# Side-chain changes in an antibody Fv directed at an HMA domain

The target was an HMA domain-containing protein from Flavobacteriaceae: MTHTYNLKGMSCGGCKASVEKYLGQVNNVTKVVANVQKAEVEITMNSHVATETLKKALPEKYTLSEV

The starting binder was an antibody Fv: VH: QVQLVQSGAEVKKPGASVKVSCKASGYTFTDGFMHWVRQAPGQGLEWMGETQLGDGETTYNEKFKGKATMTRDTSTSTAYMELSSLRSEDTAVYYCTIELYSEGYKRYWGQGTLVTVSS VL: DIVMTQTPLSLSVTPGQPASISCRSSQSLDDGIGIQTLEWYLQKPGQSPKLLIYKVSNRASGVPDRFSGSGSGTGFTLKISRVEAEDVGVYYCFQSYQDPHTFGGGTKLEIK

A model of the two together, with the target as the first chain:
């Protein structure tokens, strides 16, 4: 299942890769595609991952929220 | 296809320096996290550090601070590791290895570069 | 530094028989968030290491389903349900949970 989230704070040259790494390390997350221009991230999961778990995986500079 | 091609084997004398290159292709270079791993003859694997290729930020294993310098050149899609003040104990195969997340987790390795330090 | 201890140091297996390799970390790799960056690698003779398992139990692309990983906290296991001749080499566990990232000492698998 693929879900789209709002993601603020991607203002740096390596932010896309960092977001994709940190969220990709979460159990049950299989794919992460960050879009800097849209301030969004698409997350593919093989079972449900709570939004709070995703938030905890990110450095504080990033703000993730449900669309 | 993702490919990491390392520079050729080197023979050095104690006290010299060596710079190993790792040219990447088949993916967007700045999406990767490049690591360096060494393997002394007949020994296991040892993590030396990593570079975030998007911004050049590097984290070193404390054991290798002052010994290794890791850099990258985005215009040539090449990562580098320089070893200074070589000693015989630095004789090893040095691998570059890339972690990628954009198409799910992937890990690719270079072929390794043998650095031999002998008097 | 997190020390990764592998057992056994070596094993000799008849083709078609199962094999099991254990990896223990000196500290828990799980702080309750559901992130355990624990991997298994195979280094075949004369080759670079190849990823087998990531995040404890996920098989890397192209890895046969006879390989499986399990565990949590400080204890992790790699199982091969039926060993084949191509499985010969040295197996390493690897943690990237905490800097410095560390490998286990390796487990040599041979065919007898």
């Amino acid at each position: 299942m693929t879900h789209t989230y709002n993601l603020k704070g991607m203002s740096c040259g390596g932010c896309k890769a960092s977001v994709e790494k940190y969220l990709g390390q979460v159990n049950n997350v299989t794919k992460v595609v960050a879009n800097v221009q849209k301030a969004e991230v698409e997350i593919t999961m093989n079972s449900h991952v709570a939004t709070e778990t995703l938030k905890k995986a990110l450095p504080e500079k990033y703000t993730l929220s449900e669309v | 296809q993702v490919q990491l091609v390392q520079s050729g084997a080197e023979v050095k004398k104690p006290g010299a320096s060596v710079k190993v290159s790792c040219k990447a292709s088949g993916y967007t270079f700045t999406d990767g996290f490049m690591h360096w791993v060494r393997q002394a003859p007949g020994q296991g694997l040892e993590w030396m550090g990593e570079t975030q290729l998007g911004d050049g930020e590097t984290t070193y294993n404390e054991k290798f601070k002052g010994k290794a310098t890791m850099t990258r050149d985005t215009s040539t899609s090449t990562a580098y590791m320089e070893l200074s003040s070589l000693r015989s104990e630095d004789t090893a195969v040095y691998y570059c290895t890339i972690e990628l997340y954009s198409e799910g987790y992937k890990r690719y390795w270079g072929q390794g570069t043998l650095v031999t330090v002998s008097s | 530094d997190i020390v990764m201890t592998q057992t056994p140091l070596s094993l000799s297996v008849t083709p078609g028989q199962p094999a099991s390799i254990s990896c223990r970390s000196s500290q828990s790799l799980d702080d309750g968030i559901g992130i355990q960056t624990l991997e298994w690698y195979l280094q075949k003779p004369g080759q670079s290491p190849k990823l087998l398992i990531y995040k404890v139990s996920n098989r890397a692309s192209g890895v046969p389903d006879r390989f499986s990983g399990s565990g949590s906290g400080t204890g992790f296991t790699l199982k091969i349900s039926r060993v084949e001749a191509e499985d010969v080499g040295v197996y390493y566990c690897f943690q990237s949970y905490q800097d410095p990232h560390t490998f286990g000492g390796g487990t040599k698998l041979e065919i007898k």

The site centred on a target helix running from Gly14 to Gln25. It also took in the flanking loops, the strand from Thr30 to Val32, and a second helix bearing Thr53, Lys56 and Ala57. Binder residues carry the prefix H: or L: for the heavy or light chain and are numbered sequentially along each chain; target residues have no prefix. All structures and changes in binding were computed, not measured.

In the starting model, H:Glu50 and H:Glu99 formed salt bridges with Lys21, and H:Glu103 with Lys31. H:Phe33 and H:Tyr101 rested on the central helix, while the light chain met its C-terminal end and the second helix. Each step was made on the running best and compared with it.

## The loop margins and CDR-L1

With L:Asp99 to Glu, in CDR-L3, the binder was predicted to bind about equally well. Neither side chain made steady contact with the target, so lengthening the acid by one methylene had little to act on. The starting design remained the running best.

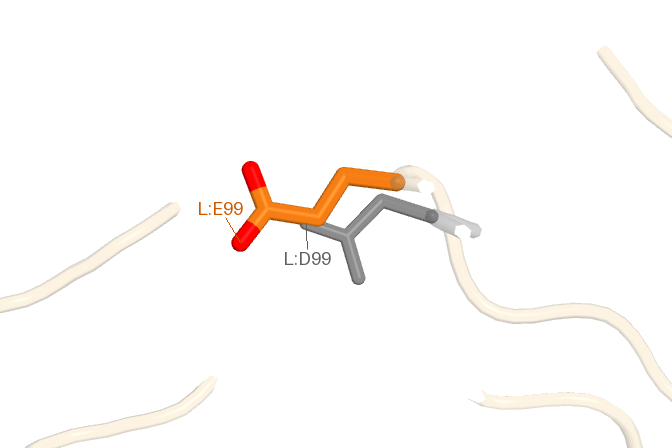
L:Asp99 to Glu, with the old side chain in gray and the new in orange; target residues, blue in these close-ups, lie too far away to be drawn. In every panel, a dashed line is a polar contact in that particular model; only those that persist from model to model count as bonds in the text.

With H:Gly32 to Ala, in CDR-H1, the modelled binder held the target far less firmly, and the change was dropped. The glycine had no steady target contact, and the variant could not be placed reliably, so contacts offered no explanation. Glycine may have allowed a backbone shape or close packing needed to position the neighbouring H:Phe33.

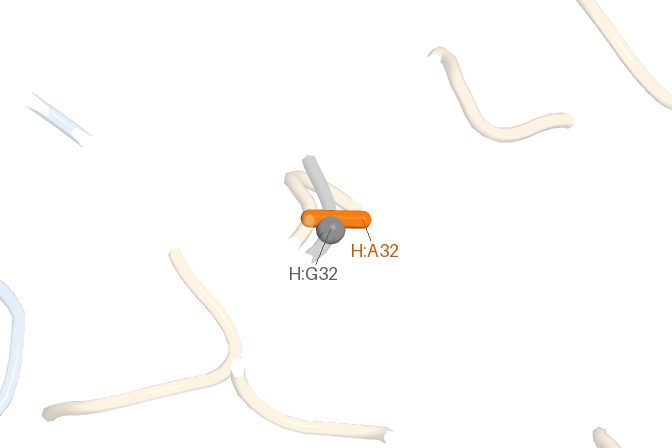
H:Gly32 to Ala, with the variant laid onto the earlier design's pose and no target residue near enough to draw.

After L:Ile33 to Val, in CDR-L1, the complex was expected to form less readily. Isoleucine had lain against Lys56, whose long aliphatic stem can accommodate a hydrophobic partner. The shorter valine may have fallen short of it, although the variant's binding geometry was too uncertain to tell. Isoleucine stayed.

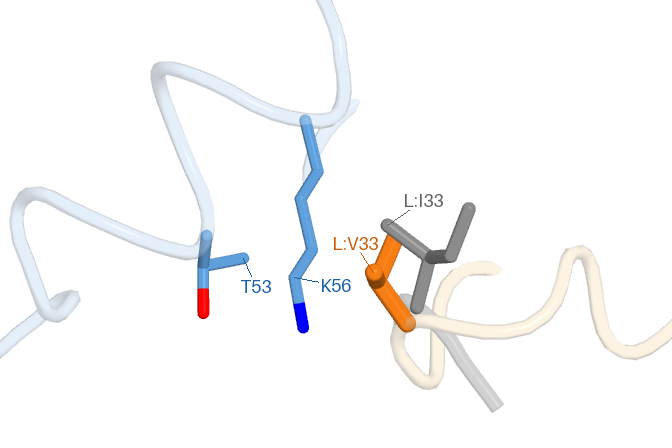
L:Ile33 to Val near Thr53 and Lys56, with the variant laid onto the earlier design's pose.

When L:Gly34 was changed to Leu, predicted binding was worse. The glycine backbone had hydrogen-bonded to Asn27; leucine gave this up and packed against Val26 and Ala57. The hydrogen bonds from L:Lys55 to the Val26 backbone and from H:Gln52 to Ser18 also disappeared, as did the packing of H:Tyr101 on Gln25. The added bulk probably prevented a close backbone approach, and glycine was retained.

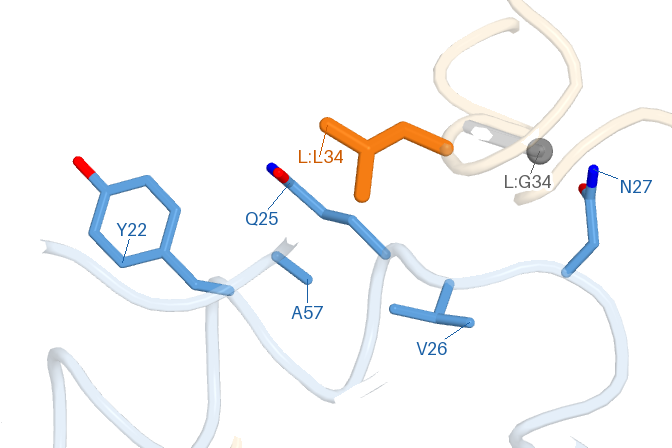
L:Gly34 to Leu among Tyr22, Gln25, Val26, Asn27 and Ala57.

## CDR-H2 and CDR-L1, at opposite ends of the site

With H:Gln52 to Ile, in CDR-H2, the binder was computed to hold the target about as firmly. Glutamine had hydrogen-bonded to Ser18 and the Gly14 backbone, whereas isoleucine only grazed them. Those bonds apparently contributed little net stability, as is common for polar groups that water can also satisfy. The running best was unchanged.

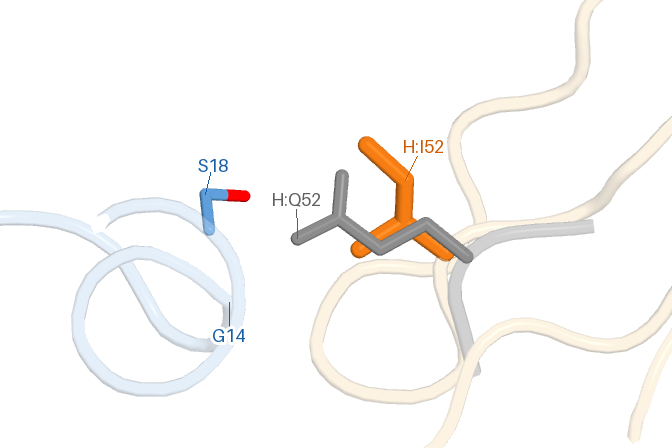
H:Gln52 to Ile beside Gly14 and Ser18.

After L:Asp31 to Asn, in CDR-L1, the complex was predicted to form more readily, and this variant became the running best. Neither residue touched the target steadily, and L:Gly34 even lost a hydrogen bond to Asn27, so the contacts did not account for the gain. Removing the charge may have acted indirectly on the loop.

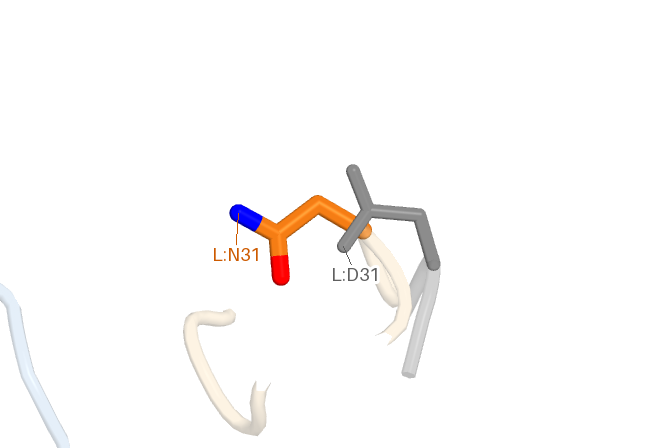
L:Asp31 to Asn, with no target residue close enough to be shown.

With L:Ile33 to Ala, the binder was expected to bind worse, and the change was discarded. In the running best, isoleucine covered Lys56 and Ala57; alanine merely brushed Thr53. Together with the valine result, this suggested that the position needed enough hydrophobic length to reach the second helix.

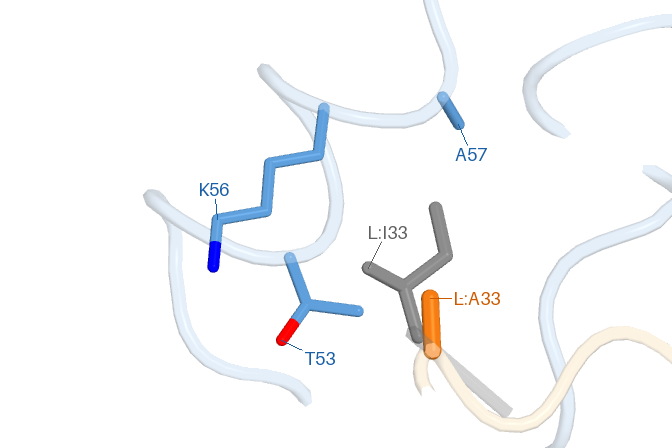
L:Ile33 to Ala facing Thr53, Lys56 and Ala57.

With H:Gln52 to Ile, now made alongside L:Asn31, the modelled binder held the target more firmly, giving a new running best. The glutamine's hydrogen bonds were again lost, but this time isoleucine packed against Gly14. Nearby H:Asp55 also settled onto Gly13 and Gly14 and hydrogen-bonded to the Gly14 backbone. Glycines leave the backbone exposed, which may have let the loop sit closer. The contacts did not reveal why this happened only after the light-chain change.

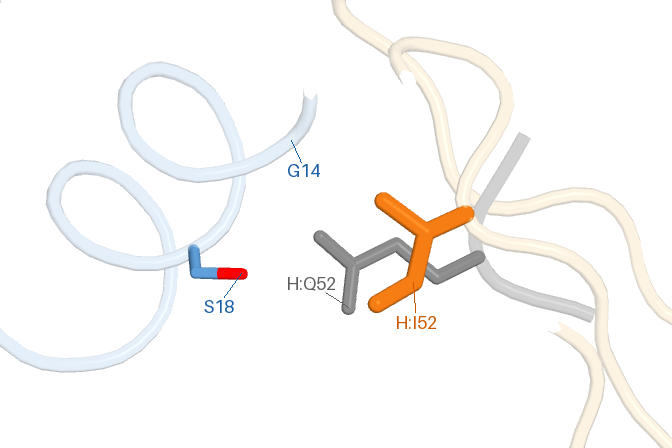
H:Gln52 to Ile in the L:Asn31 background, next to Gly14 and Ser18.

## The heavy-chain loops along the central helix

After H:Tyr101 to Arg, in CDR-H3, the complex was predicted to form far less readily. The tyrosine ring had lain across Glu20 and Lys21, and arginine exchanged this packing for a salt bridge with Glu20. H:Ser102 lost its backbone hydrogen bond to Val32, and H:Asp55 its packing on Gly14. Although H:Asp31 no longer sat near the like charge of Glu20, neither that relief nor the ion pair seemed to compensate for the ring. Tyrosine was kept.

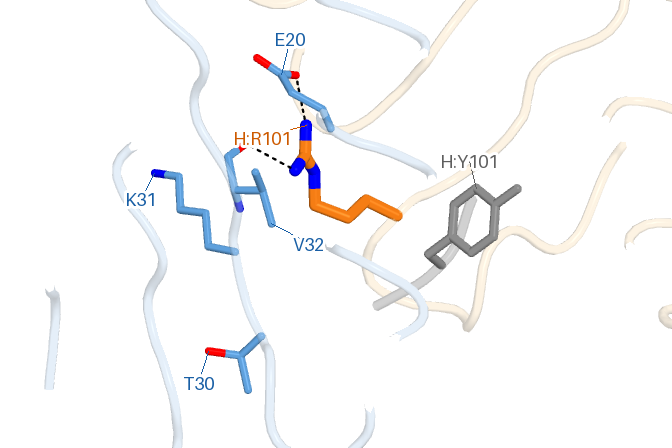
H:Tyr101 to Arg with Glu20, Thr30, Lys31 and Val32, the old binder being laid onto the new pose.

When H:Tyr101 was changed to Asp, computed binding was worse, and the running best again stood. Aspartate touched Lys21 but no longer covered Glu20. H:Glu99 gained packing on Lys21 and H:Ser102 on Glu20, and the close approach of H:Asp31 to Glu20 disappeared. Since both charges had fared worse than tyrosine, this surface appeared to prefer a broad ring over the side-chain stems.

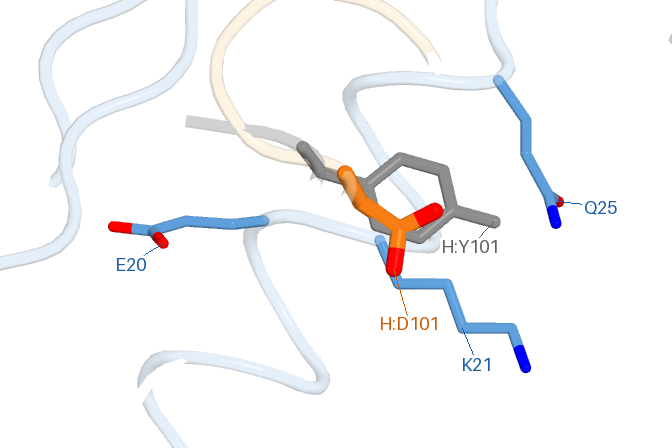
H:Tyr101 to Asp near Glu20, Lys21 and Gln25.

With H:Gly54 to Leu, in CDR-H2, the binder was predicted to hold the target less firmly, so glycine remained. Leucine turned a glancing contact with Gly13 and Gly14 into packing, and H:Asp31 was no longer close to Glu20. These apparently favorable shifts did not explain the loss. A branched hydrophobic group may have been poorly suited to this backbone-rich edge.

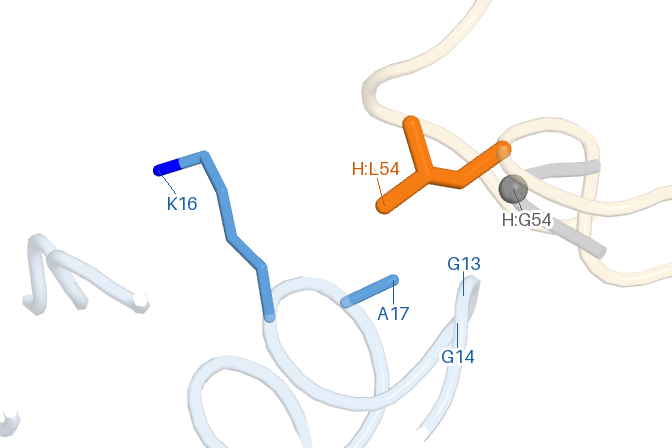
H:Gly54 to Leu beside Gly13, Gly14, Lys16 and Ala17.

After H:Asp31 to Ile, in CDR-H1, the modelled complex formed less readily, and the change was not kept. Aspartate had paired with Lys16 while lying close to the like-charged Glu20; isoleucine made only faint contact with Ala17. H:Asp55 lost its hold on Gly14, and H:Ser102 its bond to Val32. In exchange, H:Glu103 paired with Lys31, and L:Gly34 and L:Lys55 gained hydrogen bonds to the backbones of Asn27 and Gly24, respectively. A nonpolar side chain was probably a poor match for these charged surroundings.

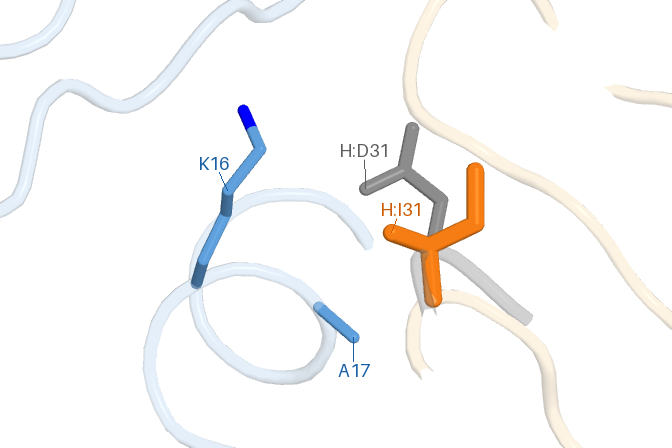
H:Asp31 to Ile near Lys16 and Ala17.

With H:Tyr101 to Trp, the binder was predicted to bind better, and the variant became the running best. The indole covered Glu20 and Lys21 and extended to Gly24 and Gln25. H:Glu99 packed against Lys21, H:Glu103 paired with Lys31, and L:Lys55 bonded to the Gly24 backbone, although the hydrogen bonds from H:Asp55 to Gly14 and H:Ser102 to Val32 were lost. The larger ring plausibly made better use of the flat patch left open by Gly24.

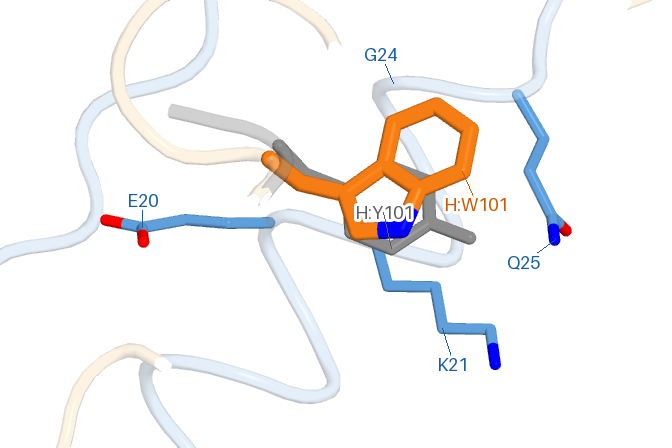
H:Tyr101 to Trp against Glu20, Lys21, Gly24 and Gln25.

With H:Gly54 to Arg, the modelled binder held the target about as firmly, and the running best stood. Where glycine had skimmed Gly13 and Gly14, arginine packed against Gly13 and Lys16. H:Ile52 and H:Asp55 regained contact with Gly14, and H:Ser102 with Val32, but the links from H:Glu103 to Lys31 and L:Lys55 to Gly24 were lost. Size alone therefore seemed not to explain the leucine result, though the backgrounds differed; a flexible side chain with a polar tip may have been easier to accommodate.

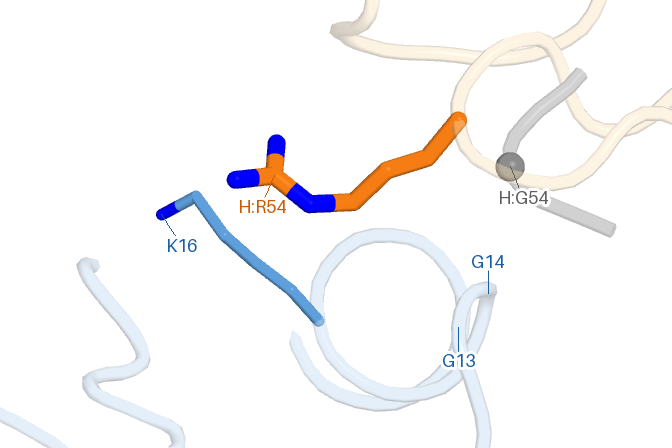
H:Gly54 to Arg alongside Gly13, Gly14 and Lys16.

After H:Asp31 to Gln, the complex was expected to form about as readily, and aspartate was left in place. Glutamine made only light contact with Lys16 and Ala17, removing both the salt bridge and the like-charge approach to Glu20. These effects may have cancelled. Set beside the isoleucine result, this suggested that polarity mattered more here than the ion pair itself.

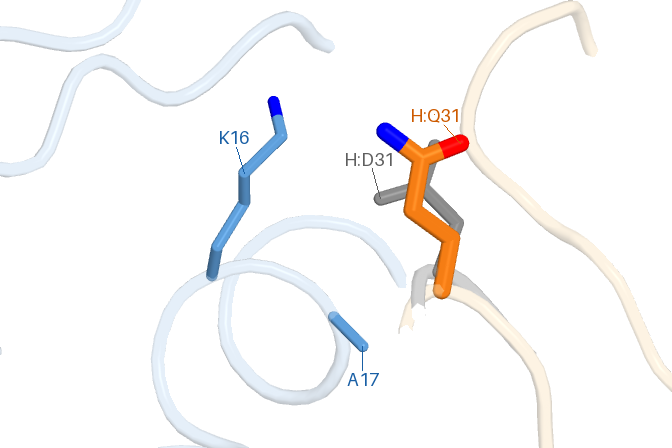
H:Asp31 to Gln near Lys16 and Ala17.

## The interface as a whole

The best design combined L:Asp31 to Asn, H:Gln52 to Ile and H:Tyr101 to Trp. It was predicted to bind far better than the start, with a confidently modelled interface.

Its sequence was: VH: QVQLVQSGAEVKKPGASVKVSCKASGYTFTDGFMHWVRQAPGQGLEWMGETILGDGETTYNEKFKGKATMTRDTSTSTAYMELSSLRSEDTAVYYCTIELWSEGYKRYWGQGTLVTVSS VL: DIVMTQTPLSLSVTPGQPASISCRSSQSLDNGIGIQTLEWYLQKPGQSPKLLIYKVSNRASGVPDRFSGSGSGTGFTLKISRVEAEDVGVYYCFQSYQDPHTFGGGTKLEIK

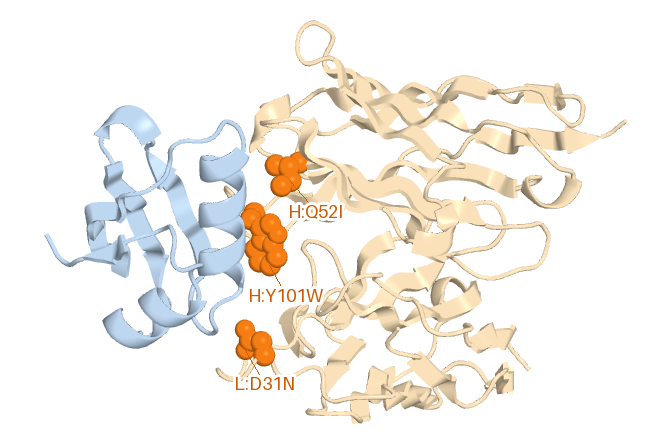
The final complex, with the target in pale blue, the binder in pale orange and the side chains that differ from the start as orange spheres.

The predictions favored a large aromatic residue at H:101, with tryptophan spanning Glu20 to Gln25, and a hydrophobic side chain of isoleucine's length at L:33, reaching Lys56 and Ala57. Several positions that were never varied also carried the modelled interface. H:Phe33 lay on Ala17 and Lys21, the acids H:Glu99 and H:Glu103 paired with Lys21 and Lys31, and H:Asp55 touched Gly13. L:Ile35 and L:Thr37 packed against Gln25, while L:Lys55 hydrogen-bonded to the backbone from Gly24 to Val26.

Around this core, the predictions favored glycine at H:32 and L:34, a polar residue at H:31 and neutral asparagine at L:31. Isoleucine at H:52 helped only once L:Asn31 was present. They disfavored replacing the ring at H:101 with either charge, shortening L:33, enlarging H:32 or L:34, and placing branched hydrophobic residues at H:31 or H:54.